# Tuning a nanobody against a bleomycin resistance protein

The target was a bacterial bleomycin resistance protein, from a family known for sequestering the antibiotic bleomycin.

Target sequence: MPLSEQRVIPALRITDYERSKAYYLDTLGFAVAWEHQFEANFPVFMSVVREGMQIYLTQHSGDCQAGSLVHFVIHDVDAWHKEFRDRGAKVTEAPNDDLGFRNMTITDPDGNQLRLMEPSSKED

The starting binder was a 119-residue nanobody: QVQLVESGGGLVQAGGSLRLSCAASGSSFSYGYMGWYRQAPGKQRELVATIYSRSGPYYADSVKGRFTISRDNAKNTVYLQMNSLKPEDTAVYYCRHDVIDWEGPYEYWGQGTQVTVSS

Predicted structure:
């Protein structure tokens, strides 16, 4: 695989499948690309996607622990903020300008942080 | 393509032991799910045991303490050691292997091997 085709898919630990699925889909606007559960009541592993951005959500304790941070580079942080607030997301850092980026931070039910950012634009 | 081939079934007296094997081609068991199921005549297929690299093994209550699932990565083979066999263990035993790639999960099954436990 050429280096230009390499990518990273971060995984976040979740502990309650229904709660996390509802949050990421209904509150944060992700869609499930696929999920895997070997049998009923076994841990679930999910691939979720929004606007080309993919992450994994895993109930497997051997994959990772909760409380991680993932950065998302997006367009129009303020529009996403309004959407998230209207849907009841836990916004733990409201949009602000820092280090040349407009940033906000969302926290999920397990304490994972999603930091959404875009380069600050100037009028001209 | 993944192919699974079970072996090691047969007729055994109650209290005896058998070791089932499931050999895979086209995939490695090292990072996938592997499980053993069984189906007795007139009954629904049931999960017996699983092995998975990212969690400990699972055993159905009916076999816990008598059956042990294990794997040999060098031979790409998973085993089910069945001790203290009872007539109730009589069934066709199937192995299952789940593989996850970029496009999602895939589920593969073997053709089954008969285990008959006589009293």
């Amino acid at each position: 695989m050429p280096l230009s085709e390499q990518r990273v898919i971060p995984a976040l630990r979740i502990t309650d499948y229904e709660r996390s699925k509802a949050y990421y889909l209904d509150t944060l606007g992700f869609a499930v690309a696929w999920e895997h559960q070997f049998e009923a009541n076994f841990p679930v592993f999910m691939s979720v996607v929004r606007e080309g951005m993919q992450i994994y959500l895993t109930q497997h304790s051997g994959d990772c622990q909760a409380g991680s941070l993932v950065h998302f580079v997006i367009h129009d942080v303020d529009a996403w903020h309004k959407e998230f607030r209207d849907r009841g997301a836990k916004v733990t850092e409201a949009p602000n300008d820092d280090l040349g980026f407009r940033n906000m931070t969302i926290t999920d039910p397990d304490g994972n942080q999603l930091r959404l950012m875009e380069p600050s634009s100037k009028e001209d | 393509q993944v192919q699974l081939v079970e072996s090691g079934g047969g007729l055994v007296q109650a209290g005896g032991s058998l070791r089932l094997s499931c050999a895979a081609s086209g995939s490695s068991f090292s990072y996938g799910y592997m499980g053993w199921y069984r189906q007795a005549p007139g009954k629904q297929r049931e999960l017996v045991a699983t092995i998975y690299s990212r969690s400990g093994p699972y055993y159905a209550d009916s076999v816990k303490g008598r059956f042990t699932i294990s794997r040999d990565n060098a031979k790409n083979t998973v085993y089910l050691q069945m001790n203290s066999l009872k007539p109730e263990d009589t069934a066709v035993y199937y192995c299952r292997h789940d593989v996850i790639d970029w496009e999602g999960p895939y589920e593969y099954w073997g053709q089954g091997t008969q285990v008959t436990v006589s009293s």

The site spanned target strands carrying Trp34, His36 and Phe45, and loops carrying Phe38, Glu39, Phe42 and His60 through Asp63. The nanobody met it with all three CDR loops and part of its framework. Residues are numbered sequentially along each chain, not by an antibody scheme. All structures here were modelled, so every effect on binding is a prediction rather than a measurement.

## Round 1: Positions 104 and 105

The variant with Gly104 to Lys and Pro105 to Ala, both in CDR3, was expected to bind less tightly than the starting design. Gly104 had grazed target Trp34, whereas lysine found no lasting contact. Pro105 had rested against target Trp34 and His36, and alanine kept only His36. Either change could have been responsible, and both were dropped.

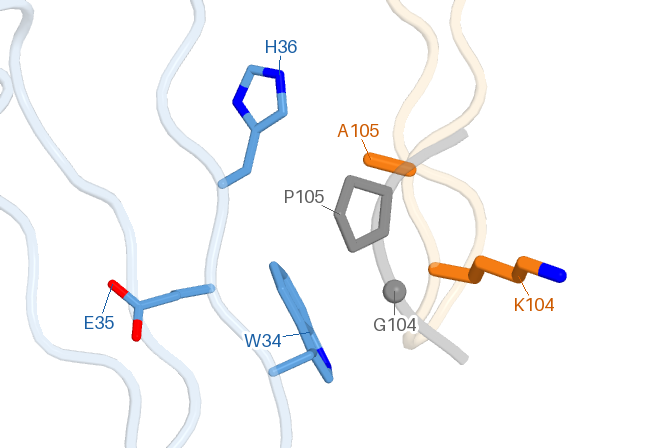
Pro105 to Ala and Gly104 to Lys beside target Trp34, Glu35 and His36, with old side chains gray, new ones orange and target residues blue. Each close-up shows one of several predicted models, with close polar atoms joined by dashes; the text follows the consensus of the predictions, so the two can differ.

## Round 2: Positions 35, 96 and 104

Gly35 to Asp in CDR1, with Arg96 to Lys and Gly104 to Tyr in CDR3, was computed to be strongly negative for binding. Arg96 had formed a salt bridge with target Glu39, lain against Phe38 and hydrogen-bonded to its backbone. The glycines had only brushed target Phe38 and Trp34, respectively. The variant could not be placed reliably, so its contacts offered no explanation, and it was discarded.

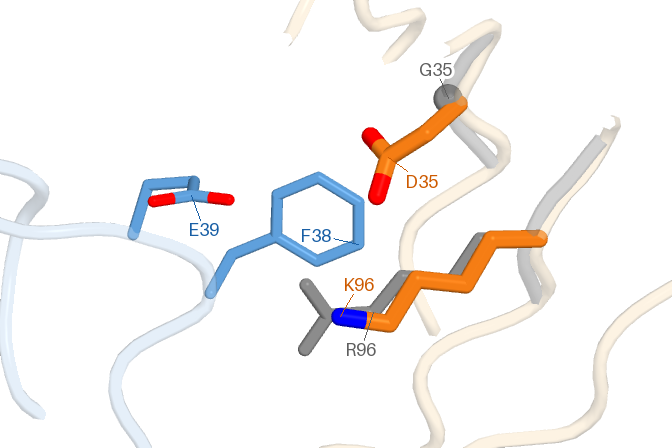
Arg96 to Lys and Gly35 to Asp near target Phe38 and Glu39, with the variant laid onto the earlier design's pose.

## Round 3: Positions 32, 100 and 102

When Gly32 to Pro in CDR1 was introduced with Ile100 to Pro and Trp102 to Tyr in CDR3, predicted binding declined sharply. Gly32 had made no stable contact, Ile100 had leaned on target Trp34 and His36, and Trp102 had skimmed target Arg7, Trp34 and Tyr56. Again no trustworthy pose emerged. Two new prolines may have distorted the loops, and the starting design stayed.

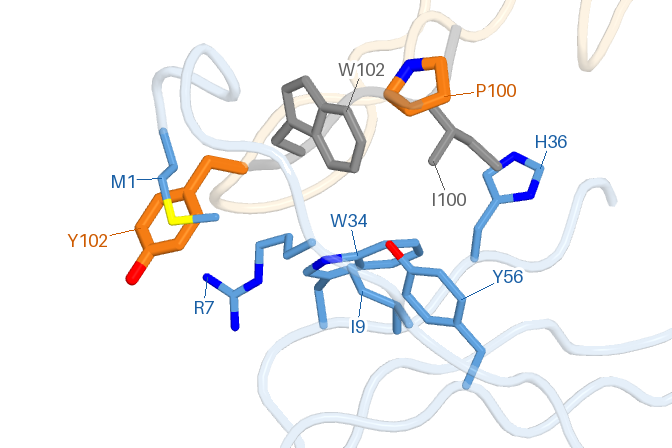
Trp102 to Tyr and Ile100 to Pro near target Arg7, Trp34, His36 and Tyr56.

## Round 4: Positions 102 and 103

Trp102 to Leu with Glu103 to Asp, both in CDR3, was predicted to bind more strongly than the starting design. Leu102 traded tryptophan's glancing contacts for a backbone hydrogen bond with target Trp34, which position 103 only grazed before and after. Binder Arg54 also gained contact with target Gly62. The smaller side chains may have let the loop settle closer to the strand. Both changes were carried forward.

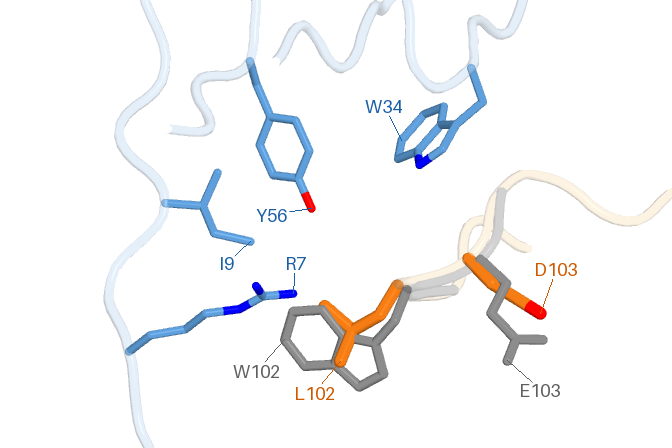
Trp102 to Leu and Glu103 to Asp near target Arg7, Ile9, Trp34 and Tyr56.

## Round 5: Positions 102 and 105

The variant with Leu102 to Lys and Pro105 to Ala was expected to bind far less tightly than the best design so far. Lys102 kept the backbone hydrogen bond but brought a positive charge near target Arg7, which was probably repulsive. Ala105 again lost target Trp34, and binder Arg54 left target Gly62. Neither change was kept.

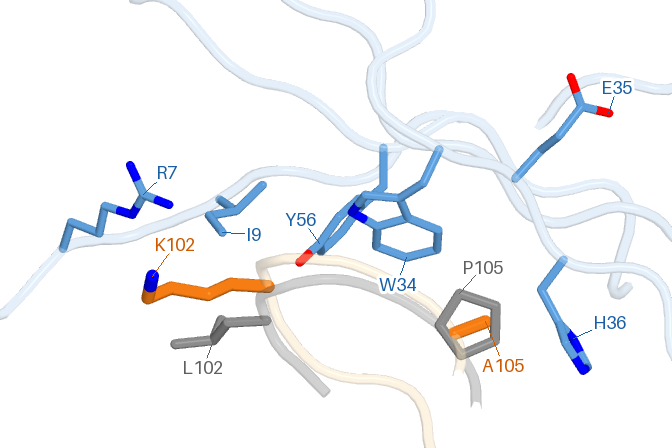
Leu102 to Lys and Pro105 to Ala near target Arg7, Trp34 and His36.

## Round 6: Positions 33, 34 and 56

Tyr33 to Phe and Met34 to Trp in CDR1, with Gly56 to Pro in CDR2, came out positive for computed binding. In the best design so far, Tyr33 had touched target Phe38, Phe42 and His60; phenylalanine exchanged Phe42 for His36. Binder position 34 still only brushed target Phe38, and Pro56 came just within reach of target Ser61.

CDR2 contacts shifted too. Tyr52 gained packing against target Asp63 and Ser55 hydrogen-bonded to the Gly62 backbone, while Arg54 lost its Gly62 contact and its salt bridge with Asp63. No single change could be credited, and all three were carried forward.

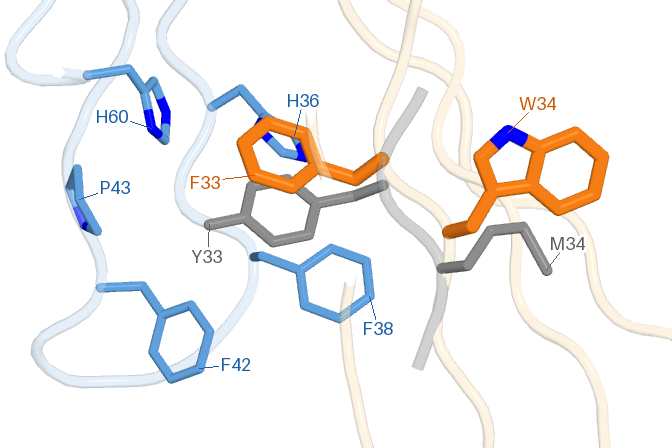
Tyr33 to Phe and Met34 to Trp near target His36, Phe38, Phe42 and His60.

## Round 7: Positions 34 and 98

When binder Trp34 to Val and Asp98 to Asn were introduced, predicted binding declined. Valine grazed target Phe38 as tryptophan had. In CDR3, Asn98 preserved aspartate's hydrogen bond to target His36 and its packing against His36 and Phe38. The contacts therefore did not explain the result, and the pair was set aside.

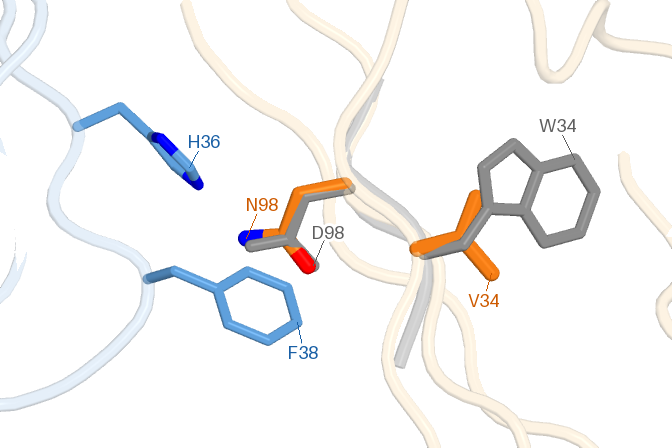
Asp98 to Asn and binder Trp34 to Val near target His36 and Phe38.

## Round 8: Position 100

Ile100 to Pro, alone this time, was predicted to be weaker than the best design so far. Isoleucine had sat against target Trp34, which proline scarcely reached. Binder Phe33, Ser53 and Leu102 gained contacts, but Tyr37 lost target Phe38, Thr50 lost Phe42, and Arg96 lost its hydrogen bond to the Phe38 backbone. Proline's short, constrained ring apparently disturbed the fit well beyond its own position, and Ile100 stayed.

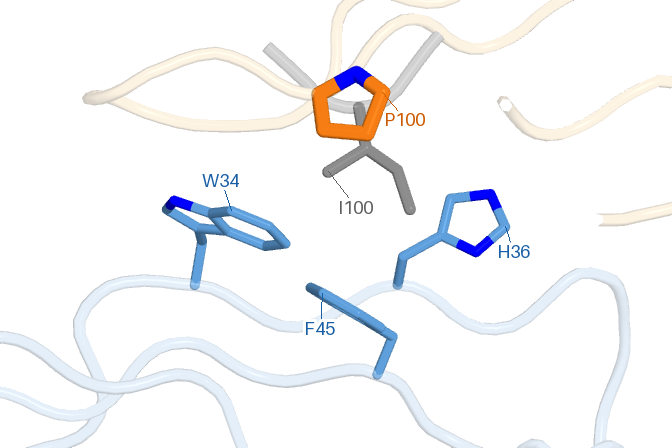
Ile100 to Pro near target Trp34, His36 and Phe45.

## Round 9: Positions 33, 98 and 105

The variant with Phe33 to Leu, Asp98 to Ser and Pro105 to Arg was expected to bind far less tightly than the best design so far. Leu33 lost target His36 and His60, and Ser98 lost both its hydrogen bond and its packing with His36, leaving each with only Phe38. Arg105 kept target His36 but lost Trp34. In CDR2, Arg54 gained contacts as Tyr52 and Ser55 lost theirs. Thinner coverage of target His36 plausibly contributed, and all three changes were dropped.

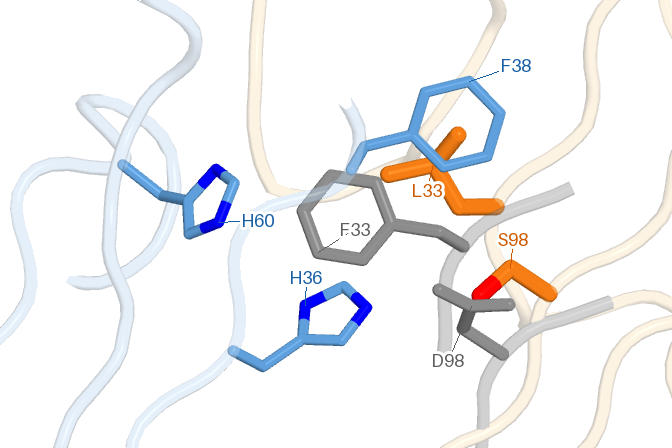
Asp98 to Ser and Phe33 to Leu near target His36, Phe38 and His60.

## Round 10: Position 105

Pro105 to Asp on its own was computed to be negative for binding. Like alanine, aspartate held target His36 but lost Trp34. Proline offers a nonpolar ring to aromatic neighbours and also restricts the backbone, and either property may have mattered. It was retained.

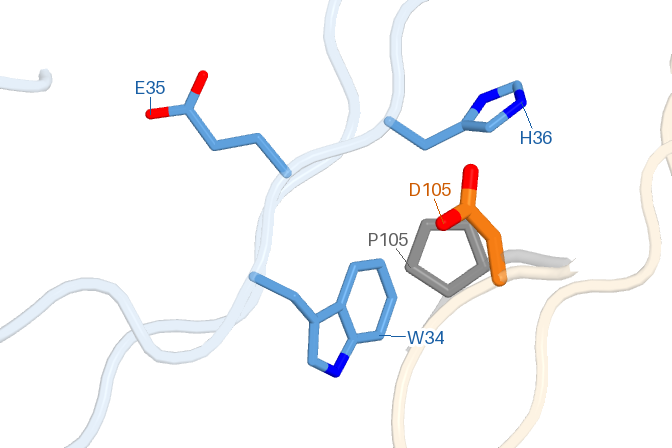
Pro105 to Asp beside target Trp34, Glu35 and His36.

## Round 11: Position 52

When Tyr52 to Asn was introduced in CDR2, predicted binding improved. Tyrosine had lain against target His60 and Asp63 and hydrogen-bonded to Asp63, whereas asparagine made no persistent target contact. The gain appeared to be indirect. Binder Arg54 now met target His60 and formed backbone-to-backbone hydrogen bonds with Ser61 and Gly62, although Ser55 gave up its bond to Gly62. Removing the bulky ring probably let the two loops approach each other. Asn52 was carried forward.

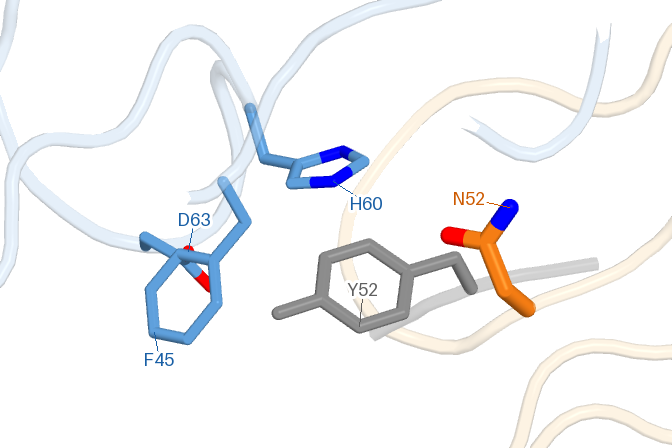
Tyr52 to Asn near target Phe45, His60 and Asp63.

## Round 12: Positions 33, 55 and 102

Phe33 to Tyr, Ser55 to Asn and Leu102 to Trp were together predicted to be weaker than the best design so far. Tyr33 matched phenylalanine's contacts, and Asn55 kept serine's hydrogen bond to target His60. Trp102 leaned on target Arg7 but lost the backbone bond to Trp34. Binder Arg54 also lost its bond to target Ser61, and Ile100 lost target Phe45. This fitted the inference from round 4 without isolating position 102, and the changes were discarded.

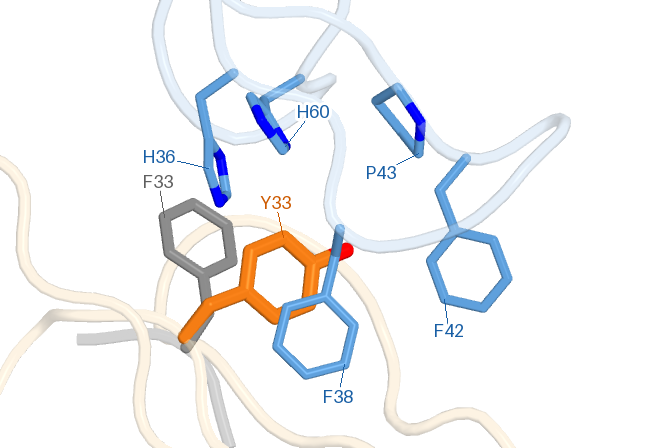
Phe33 to Tyr near target His36, Phe38 and His60.

## Round 13: Positions 35, 96 and 98

The variant with Gly35 to Val, Arg96 to Tyr and Asp98 to Trp was expected to bind far less tightly than the best design so far. Val35 pressed more firmly on target Phe38. Tyr96 hydrogen-bonded to target His36 but gave up the Glu39 salt bridge and the bond to the Phe38 backbone. Trp98 contacted target His36 and Phe45 without aspartate's hydrogen bond. In the framework, Leu47 gained target Phe38, while Tyr37 lost both Phe38 and Glu39. The added bulk seemed a poor exchange for the polar network, and none of it was kept.

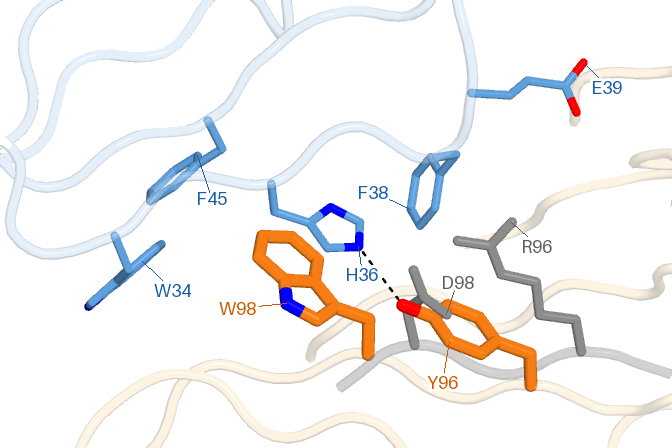
Asp98 to Trp and Arg96 to Tyr near target His36, Phe38, Glu39 and Phe45.

## Round 14: Position 54

Arg54 to Gly in CDR2 was negative for computed binding. In the best design so far, arginine had rested on target His60 and Asp63, formed a salt bridge with Asp63, and made backbone bonds to Ser61 and Gly62. Glycine kept only the Gly62 bond. The long, positive side chain apparently helped secure this acidic loop, and it stayed.

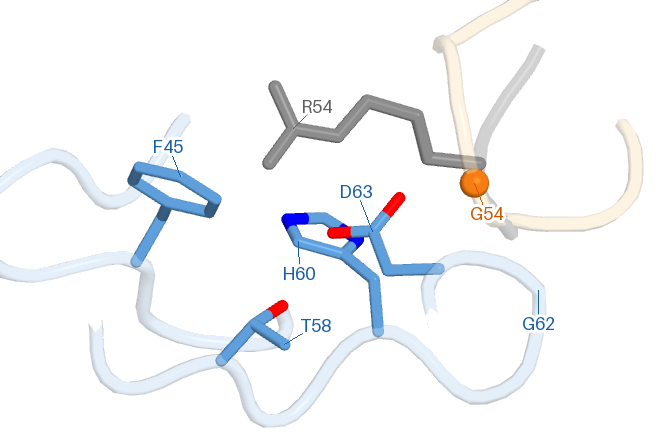
Arg54 to Gly near target His60, Gly62 and Asp63.

## Round 15: Positions 50 and 96

When Thr50 to Phe in CDR2 and Arg96 to Val were introduced, predicted binding fell steeply. Phe50 touched target Phe38 and Phe42, just as threonine had. Val96 still met target Phe38 but could supply neither the hydrogen bond nor the salt bridge. Binder Leu47 gained target Phe38, but Tyr37 lost its packing against Glu39, and Leu102 lost its backbone bond to Trp34. Losing arginine was a likely cause, though never tested alone. Both changes were dropped.

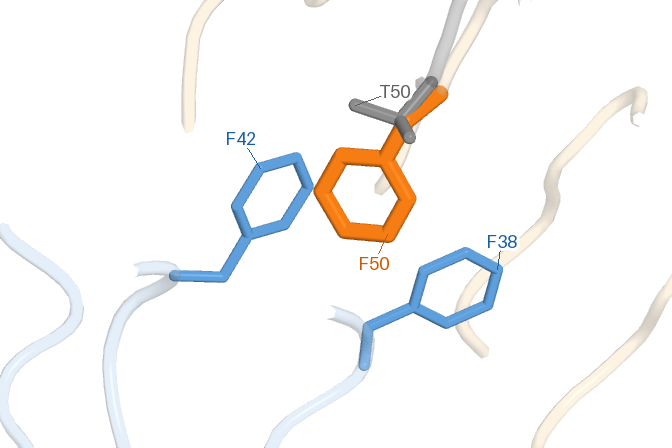
Thr50 to Phe beside target Phe38 and Phe42.

## Round 16: Position 105

Pro105 to Arg alone was predicted to be weaker than the best design so far. Arginine kept target Trp34 and His36, and added both packing and a hydrogen bond to the backbone of target Glu35. The contacts did not account for the decline, which suggested that proline's value lay partly in shaping CDR3. Pro105 stayed.

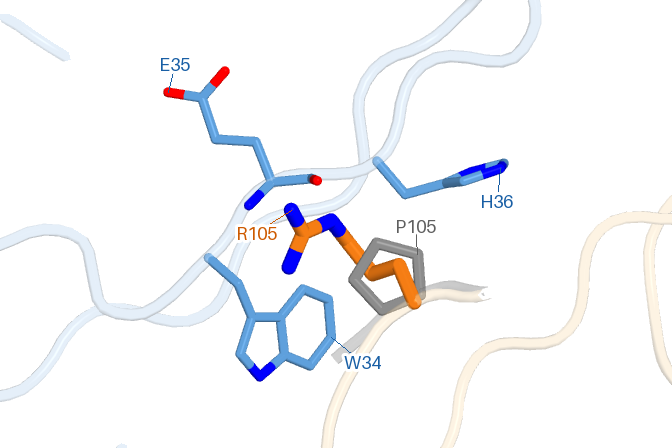
Pro105 to Arg beside target Trp34, Glu35 and His36.

## The resulting design

The best design overall came from round 11 and combined Tyr33 to Phe, Met34 to Trp, Tyr52 to Asn, Gly56 to Pro, Trp102 to Leu and Glu103 to Asp. It was predicted to bind far better than the starting nanobody, with a confidently modelled interface.

Final sequence: QVQLVESGGGLVQAGGSLRLSCAASGSSFSYGFWGWYRQAPGKQRELVATINSRSPPYYADSVKGRFTISRDNAKNTVYLQMNSLKPEDTAVYYCRHDVIDLDGPYEYWGQGTQVTVSS

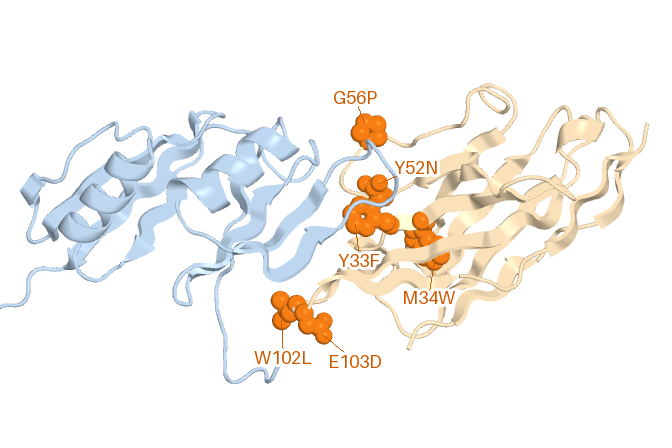
The final complex, with the target pale blue, the binder pale orange and side chains that differ from the start as orange spheres.

## What this target wants from a binder

The predictions favored nonpolar cover for the target's exposed rings: an aromatic residue at binder position 33 against His36, Phe38 and His60, with Ile100 and Pro105 against Trp34 and His36. Binder Leu47, Thr50 and Tyr58 covered target Phe42.

They also favored well-placed polar groups. Binder Arg96 and Tyr37 held target Glu39, Asp98 hydrogen-bonded to His36, and Arg54 paired with Asp63. The evidence for positions 96 and 98 came only from combined changes, and Tyr37 was never varied. Smaller residues, Asn52 and Leu102, accompanied backbone hydrogen bonds to the target's Ser61–Gly62 loop and Trp34 strand, respectively.

The predictions argued against proline at position 100, glycine at 54 and replacing Pro105, and less directly against a positive charge near target Arg7 or the loss of Arg96. They favored a close fit over added contacts, since removing a contacting side chain helped at position 52 while a residue that reached further hurt at 105.